Client: What is the target, and where does the binder sit on it?

Consultant: It is a thioredoxin family protein from Pseudomonadota. The site spans a stretch of strand and the neighbouring loops and helices.

Client: The target sequence is: MLRVLSLAFGFALPLPAIADKYLLMAEENGCYWCALWNEEISHIYPKTIEGQTTPLRRYDLHGETPDVEFVRKAHFTPTFILVDNGRDKGRVEGYPGEDFFWSLLTMMFERANISLEKES

The starting binder, a nanobody, is: QVQLQESGGGLVQAGGSLRLSCAASGSTLSPLWAGWYRQAPGKEREQVAGIDFRGDTAYADSVKGRFTISRDNDTVYLQMNSLKPEDTAVYYCAAIFEDPDDPGLLRMYWGQGTQVTVSS

In silico complex, binder last:
């Protein structure tokens, strides 16, 4: 049993477990390919093993940058960044369309050693 | 430093055929994915065909049965048969490569485009 020594006053527990692994999407207003991804993938993504393994999170490219150890600042939209325990585990700049997004994501999982298992 | 160069465009009568080629320079790696896009004046660029590293292909409904994407070493091809005036556009090659200096970064690169004009 690990105890966290850095307890803050009034805090009883660390934050709820946010998924340690998630897919981060850099997006921006007026991004045609982001809109296309949202139309084609967004509503199915949480229902897939991929989406359950790495739930989607979004950020505006021009807004506040998430607290992630990025290898490189994103400068394209869409950019999909695989995050594991706050670390950048790989990314794709661009969207190759609905039919190829999944195989690309599978390759990213393999390179990041992320297993497509739903439970412990 | 990866550069894509299209060739094979031109003027052709309706019902004719053209074969586009896309050659990569600046990388010794084969693309993880490659695709053909087209853009008619005043329209958004649309995906026409794609092929991934496993050889799996997909096509836009408007070109199924008429266009065939293939690859040979580091060259990607689009065979276009039974061409229609509606196929008139600038055709762009796109490909995703792993950055040789930054493992885990998959970047989409674009060619400069080649004009295809189909006269009626």
């Amino acid at each position: 049993m690990l105890r966290v020594l850095s307890l803050a006053f009034g805090f009883a527990l660390p934050l709820p477990a946010i998924a340690d692994k998630y897919l981060l999407m850099a997006e921006e207003n007026g991004c045609y390919w982001c809109a296309l991804w949202n139309e084609e993938i967004s509503h199915i993504y949480p229902k897939t093993i991929e989406g359950q393994t790495t739930p989607l999170r979004r950020y505006d490219l021009h807004g506040e940058t998430p607290d992630v150890e990025f290898v490189r600042k994103a400068h394209f939209t869409p950019t999909f960044i695989l995050v594991d325990n706050g670390r950048d585990k790989g990314r794709v700049e661009g969207y190759p369309g609905e039919d190829f997004f999944w195989s690309l994501l599978t390759m990213m999982f393999e390179r990041a050693n992320i297993s497509l298992e739903k439970e412990s | 430093q990866v550069q894509l160069q299209e060739s094979g465009g031109g003027l052709v009568q309706a019902g004719g055929s053209l074969r586009l080629s896309c050659a990569a320079s600046g990388s010794t790696l084969s693309p993880l994915w490659a695709g053909w896009y087209r853009q008619a004046p005043g329209k958004e660029r649309e995906q026409v065909a794609g092929i991934d590293f496993r050889g799996d292909t997909a096509y836009a409904d408007s070109v199924k049965g008429r266009f065939t994407i293939s690859r040979d070493n580091d060259t990607v091809y689009l065979q276009m048969n039974s061409l229609k005036p509606e196929d008139t556009a600038v055709y762009y090659c796109a490909a995703i490569f792993e950055d040789p200096d930054d493992p885990g970064l998959l970047r989409m690169y674009w060619g400069q485009g080649t004009q295809v004009t189909v006269s009626s």

Where do your answers come from?

Consultant: Both the structures and the changes in binding are computed, not measured. Numbering runs sequentially along each chain rather than following an antibody scheme. Edits always refer to the binder, and each step is compared with the best design so far.

Client: True or false: p.Leu32Asp/p.Gly50Asp/p.Asp52Glu would cost the binder some binding.

Consultant: True, the predicted loss is large. Originally, CDR1's Leu32 rests on target Met107, while CDR2's Asp52 and, faintly, Gly50 touch target Phe100. The variant has no reliable pose. Adding charge against these hydrophobic residues is plausibly costly, though no single edit can be blamed.

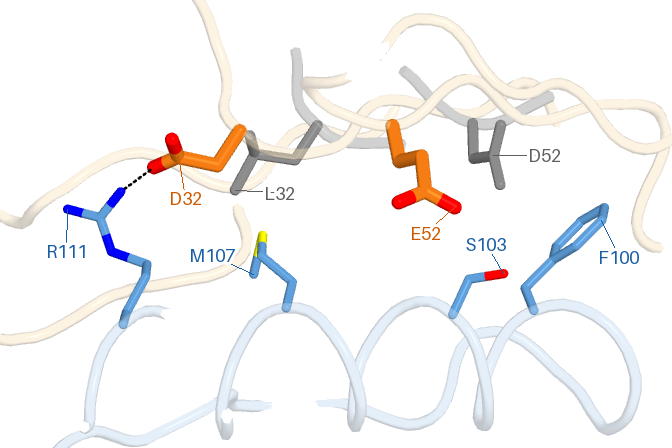
Binder edits p.Leu32Asp and p.Asp52Glu, with old side chains in gray, new ones in orange, and target Phe100, Ser103, Met107 and Arg111 in blue. Dashes in these pictures mark polar contacts in a single prediction; the discussion ignores those that don't recur across predictions.

Client: Is the p.Gly104Asp/p.Leu106Pro variant a stronger binder?

Consultant: No, it is predicted to be far weaker, and cannot be placed with confidence. In the starting CDR3, Gly104 hydrogen-bonds backbone to backbone with target Arg91, and Leu106 with target Arg91 and Glu93. Proline lacks a backbone NH, so it may disrupt this pairing, although the aspartate could also contribute.

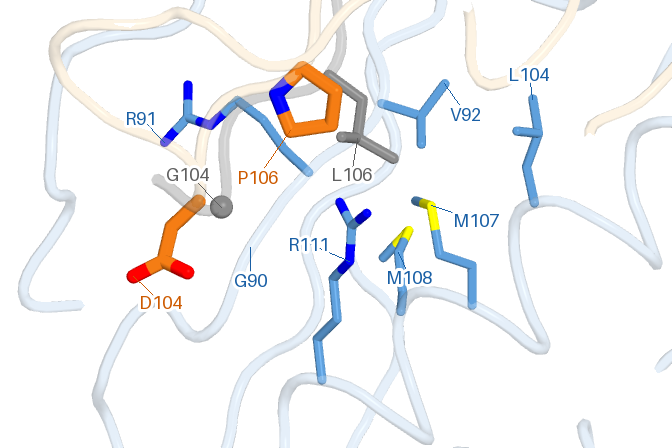
Binder edits p.Gly104Asp and p.Leu106Pro near target Gly90, Arg91, Val92 and Met107.

Client: What does p.Gly50Leu do to binding?

Consultant: It greatly weakens predicted binding. Leucine presses against target Phe100, which glycine only grazes, but binder Asp52 loses that ring and framework Gln47 loses its hydrogen bond to the target's Pro96 backbone. Other contacts rearrange too, suggesting that the bulk pushes the binder out of position.

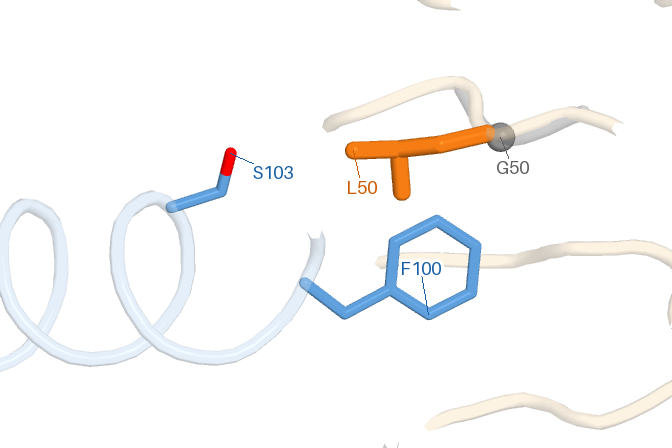
Binder edit p.Gly50Leu beside target Phe100 and Ser103, with the old binder laid onto the new pose.

Client: Would p.Asp102Tyr/p.Gly104Tyr/p.Leu105Ile strengthen the binder's grip?

Consultant: Yes, the modelled grip strengthens, and this becomes the best design so far. Binder residue 102 trades a salt bridge with target Arg72 for packing on target Val71, and binder Asp99 takes over the bridge. Tyr104 keeps the backbone pairing, lies against target Arg111 and hydrogen-bonds to its backbone. Ile105 adds target Arg72 to its contacts with Arg91 and Glu93. The broader CDR3 contact may explain the gain, but the edits share the credit.

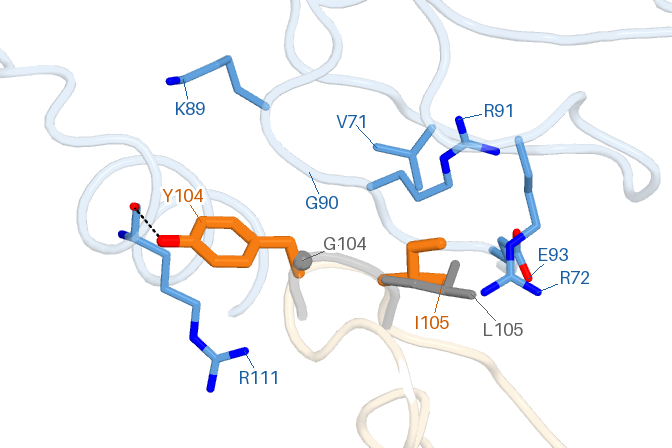
Binder edits p.Gly104Tyr and p.Leu105Ile among target Val71, Arg72, Arg91, Glu93 and Arg111.

Client: Is the p.Tyr104Arg variant worse at binding than the best design so far?

Consultant: No, it is predicted to be better, and it is carried forward. Arginine keeps the hydrogen bonds to the backbones of target Arg91 and Arg111, but gives up packing on Arg111 and brings a positive charge near target Lys89. Those contacts don't explain the gain.

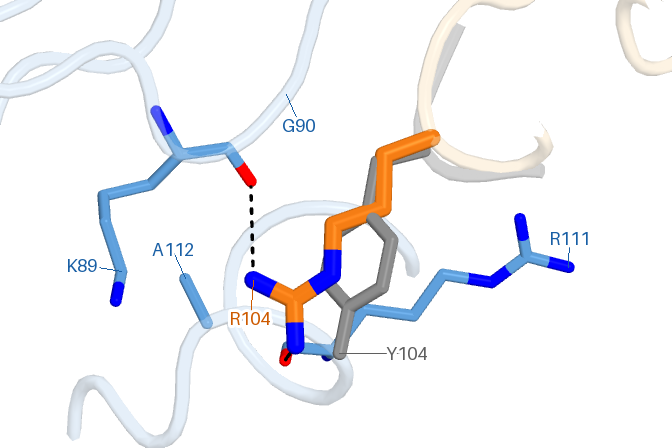
Binder edit p.Tyr104Arg near target Lys89, Gly90, Arg111 and Ala112.

Client: True or false: p.Ile51Tyr/p.Ile105Pro/p.Leu106Pro would cost some binding.

Consultant: True, binding is predicted to fall. CDR2's residue 51 only brushes target Phe100 either way. Pro105 no longer reaches target Arg72, which also loses its salt bridge with binder Asp99. Pro106 keeps the backbone bond to target Glu93 but drops the one to Arg91, consistent with proline suiting this pairing poorly.

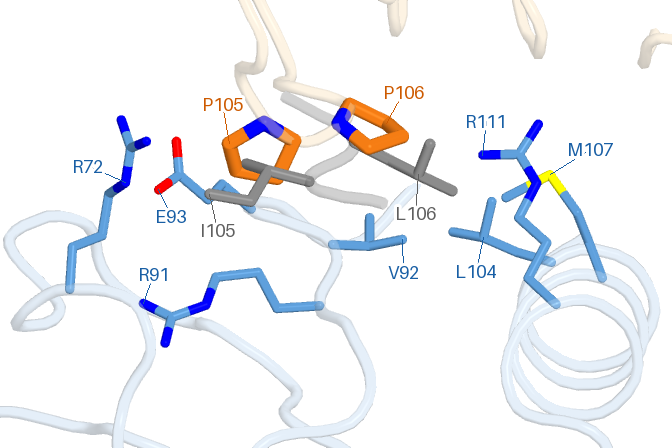
Binder edits p.Ile105Pro and p.Leu106Pro beside target Arg72, Arg91, Val92 and Glu93.

Client: Is the p.Trp33Phe/p.Arg107His variant a stronger binder?

Consultant: Yes, it is predicted to be stronger, and it becomes the best design so far. In CDR1, the smaller Phe33 still covers target Pro96 and Phe100. In CDR3, His107 still packs on target Phe76 and Glu93, with a hydrogen bond to Glu93 replacing the salt bridge. It also removes a positive charge near target Arg72. Less repulsion may help, but the two edits aren't separated.

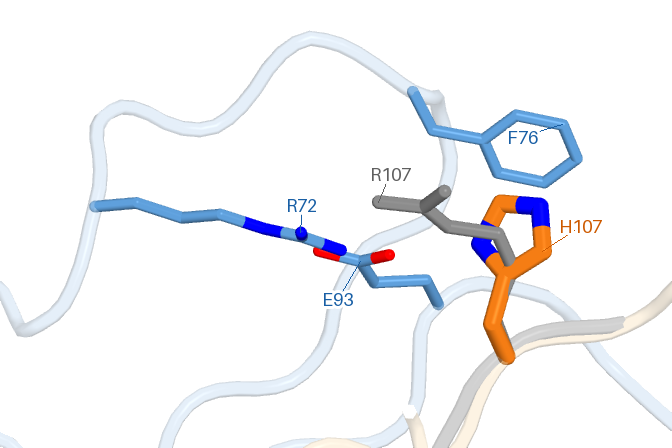
Binder edit p.Arg107His with target Arg72, Phe76 and Glu93.

Client: What does p.Arg104Trp/p.His107Leu do to binding?

Consultant: Predicted binding drops sharply. Trp104 keeps its backbone pairing but lies on target Val71 and Gly90, giving up the bond to target Arg111. Leu107 loses target Phe76 and cannot hydrogen-bond through its side chain to target Glu93, which binder Ile105 also leaves. Losing these polar links may outweigh the new packing.

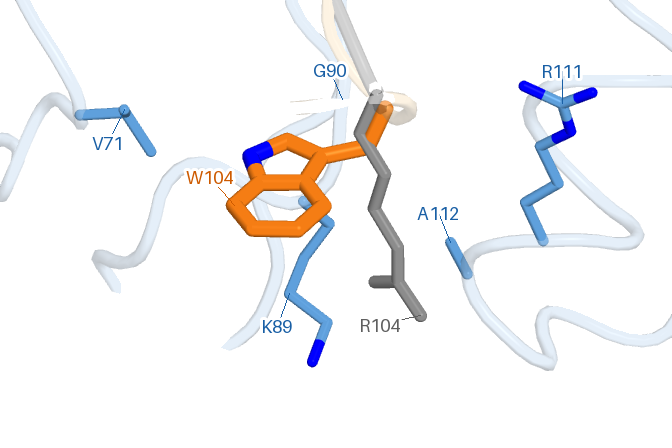
Binder edit p.Arg104Trp near target Val71, Lys89, Gly90 and Arg111.

Client: Would p.Asp52Asn/p.Phe53Met/p.Ile96Ser strengthen the grip?

Consultant: No, the computed grip is far weaker, with no dependable pose. Beforehand, binder Asp52 touches target Phe100 and hydrogen-bonds to target Ser103, binder Phe53 rests on target Met107, and CDR3's Ile96 meets target Pro96. Disturbing these together, including making a hydrophobic contact polar, probably removes too much support.

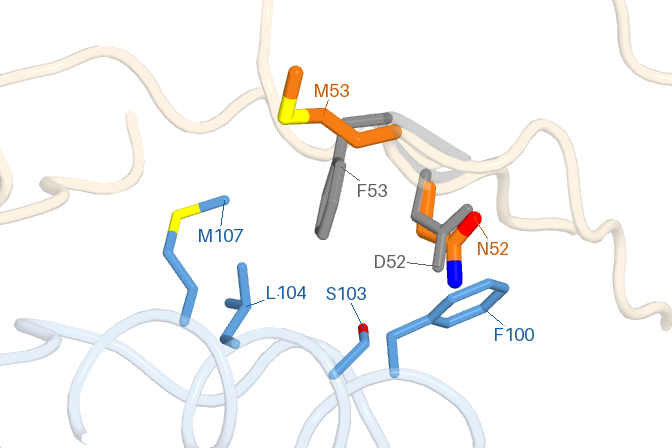
Binder edits p.Asp52Asn and p.Phe53Met near target Phe100, Ser103 and Met107, with the variant laid onto the earlier design's pose.

Client: Is the p.Tyr102Asn variant worse than the best design so far?

Consultant: No, it is predicted to be equivalent, so Tyr102 stays. Asparagine hardly reaches target Val71, while binder Met108 picks up target Tyr95. The tyrosine's packing appears dispensable.

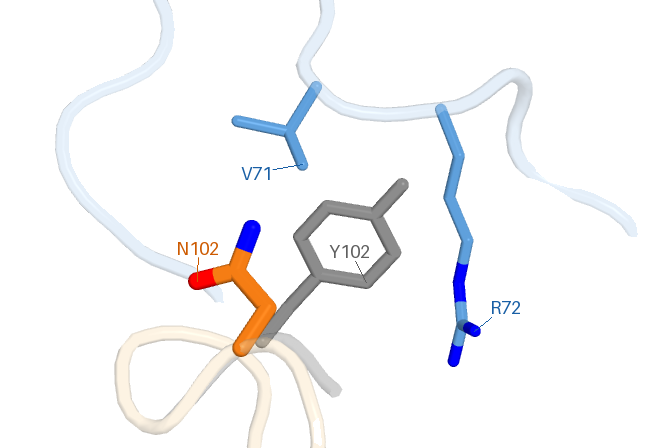
Binder edit p.Tyr102Asn beside target Val71 and Arg72.

Client: True or false: p.Leu32Ile/p.Arg54Gly/p.Thr57Ile would cost some binding.

Consultant: True, a great deal in the prediction. Ile32 still meets target Met107, and CDR2's residues 54 and 57 lose only glancing contacts with target Ser103 and Phe100. However, binder Phe53 leaves target Met107, and CDR3 loses some packing on target Phe76 and Glu93. Altered loop shape may be responsible, since the direct changes look too small.

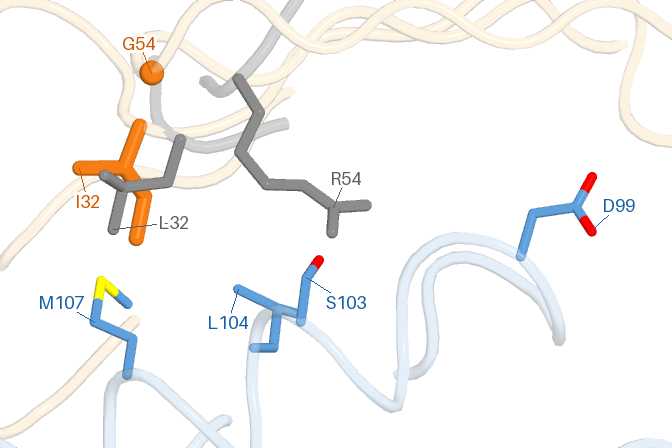
Binder edits p.Leu32Ile and p.Arg54Gly near target Asp99, Ser103, Leu104 and Met107.

Client: Is the p.Ala58Ser/p.Arg104Asn/p.His107Arg variant a stronger binder?

Consultant: No, it is modelled as weaker. CDR2's Ser58 adds a hydrogen bond to target Asp99, while Asn104 loses the one to target Arg111. Arg107 restores both the salt bridge with target Glu93 and the like charge near target Arg72. That repulsion is one possible cause.

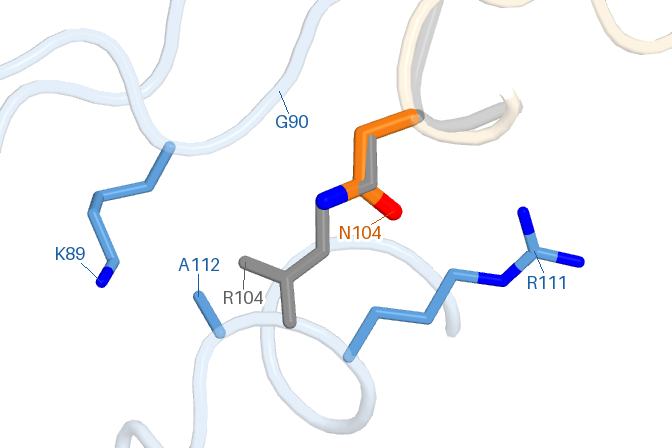
Binder edit p.Arg104Asn near target Lys89, Gly90, Arg111 and Ala112.

Client: What does p.Ile51Trp/p.Ala58Phe do to binding?

Consultant: It weakens predicted binding considerably. Trp51, like isoleucine, scarcely touches target Phe100. Phe58 keeps target Asp99 but loses the Phe100 contact that alanine makes. Binder Gln47 loses its bond to target Pro96 and CDR3 packing thins, suggesting that the large rings shift the binder.

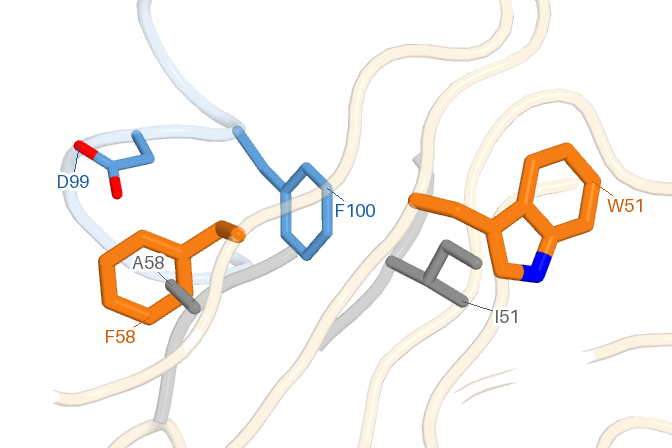
Binder edits p.Ile51Trp and p.Ala58Phe beside target Asp99 and Phe100.

Client: Would p.Leu32Val/p.Ile105Phe/p.Leu106Ile strengthen the grip?

Consultant: No, the expected grip is weaker. Val32 keeps target Met107, and Ile106 retains its backbone bonds and target Val92 while also reaching Met107. Phe105 spreads onto target Val71, Asp88 and Gly90 but leaves Glu93. Touching more residues need not mean a better fit, and the cause is unclear.

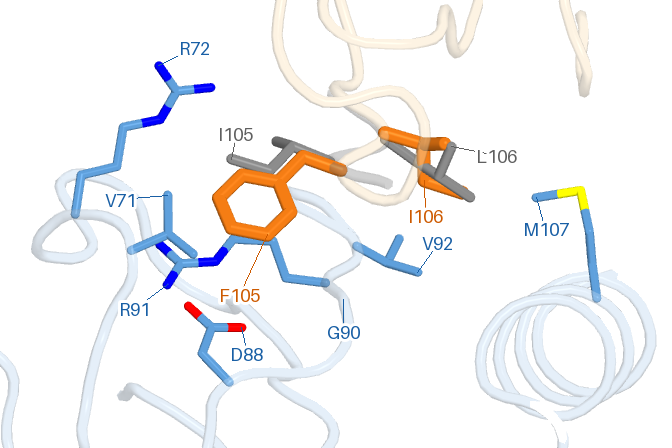
Binder edits p.Ile105Phe and p.Leu106Ile among target Val71, Arg72, Asp88, Arg91, Val92 and Met107.

Client: Is the p.Ile96Leu/p.Tyr102Glu/p.Arg104Gly variant worse than the best design so far?

Consultant: No, the prediction is about level, and the edits aren't kept. Leu96 moves from target Pro96 to target Val92 and Leu104, and Glu102 still touches target Val71. Binder residues 103 and 104 lose their bonds to target Arg111, but Gly104 still pairs with target Arg91. That backbone pairing may matter more than the side chain.

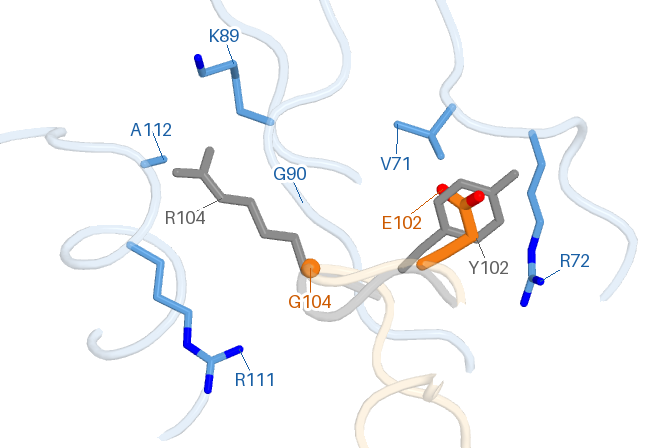
Binder edits p.Tyr102Glu and p.Arg104Gly near target Val71, Arg72, Lys89 and Arg111.

Client: True or false: p.Gly50Val/p.Met108Trp would cost some binding.

Consultant: True, and the computed cost is large. Val50 presses on target Phe100 and, as with leucine there, binder Gln47 loses its bond to target Pro96. At the end of CDR3's paired stretch, Trp108 lies on target Gly94 and Pro96 but lacks methionine's backbone bond to target Glu93. Crowding at either position could be responsible.

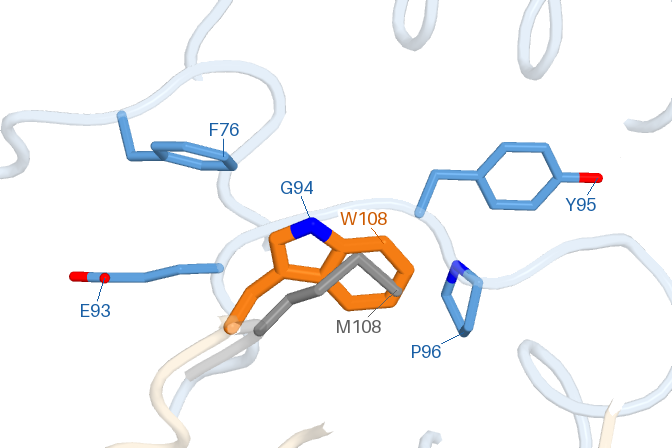
Binder edit p.Met108Trp with target Phe76, Glu93, Gly94, Tyr95 and Pro96.

Client: Is p.Arg104Asn on its own a stronger binder?

Consultant: No, it is predicted to bind about as well, so Arg104 stays. Asparagine keeps the pairing with target Arg91, shedding both the bond to target Arg111 and the like charge near target Lys89, which may offset each other. The earlier loss with p.Ala58Ser/p.Arg104Asn/p.His107Arg therefore probably comes from the other edits.

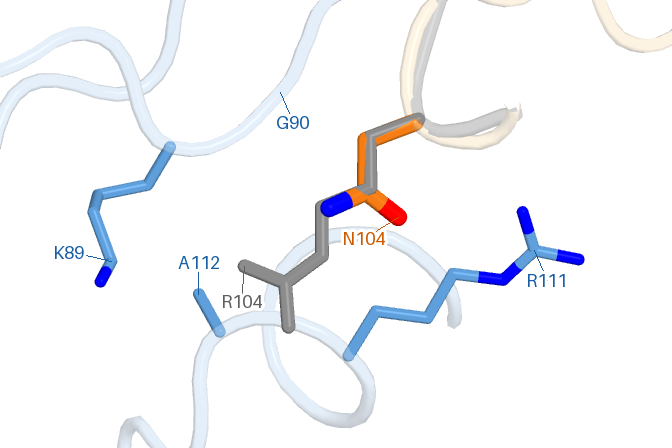
The lone binder edit p.Arg104Asn near target Lys89, Gly90, Arg111 and Ala112.

Client: Which design is best overall?

Consultant: The one carrying p.Trp33Phe/p.Asp102Tyr/p.Gly104Arg/p.Leu105Ile/p.Arg107His relative to the start. It is predicted to bind far better, with a confidently modelled interface.

Its sequence is: QVQLQESGGGLVQAGGSLRLSCAASGSTLSPLFAGWYRQAPGKEREQVAGIDFRGDTAYADSVKGRFTISRDNDTVYLQMNSLKPEDTAVYYCAAIFEDPDYPRILHMYWGQGTQVTVSS

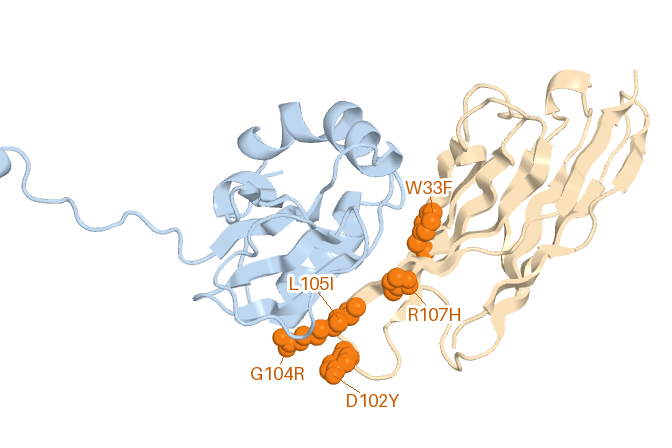
The whole final complex, with the target in pale blue, the binder in pale orange and side chains that differ from the start as orange spheres.

Client: So what does this target want from a binder?

Consultant: The predictions favor a CDR3 that pairs with the target's Arg91 to Glu93 strand through the backbones of binder residues 104, 106 and 108, with Ile105, Leu106 and Met108 supplying hydrophobic packing. At binder position 107 they favor histidine, which can touch target Phe76 and bond to Glu93 without arginine's charge. Binder Glu98 and Asp99 pair with target Arg111 and Arg72. Binder positions 102 and 104 are more forgiving, each accepting asparagine.

Target Pro96, Phe100 and Met107 form a hydrophobic patch, met by binder Leu32, Phe33, Phe53 and Ile96, with Asp52 bonding to nearby target Ser103. Around target Phe100, the predictions favor glycine at binder position 50 and a small residue at 58. They disfavor extra bulk there, added charge against the patch, and proline in the paired stretch, although much of that evidence comes from combined edits.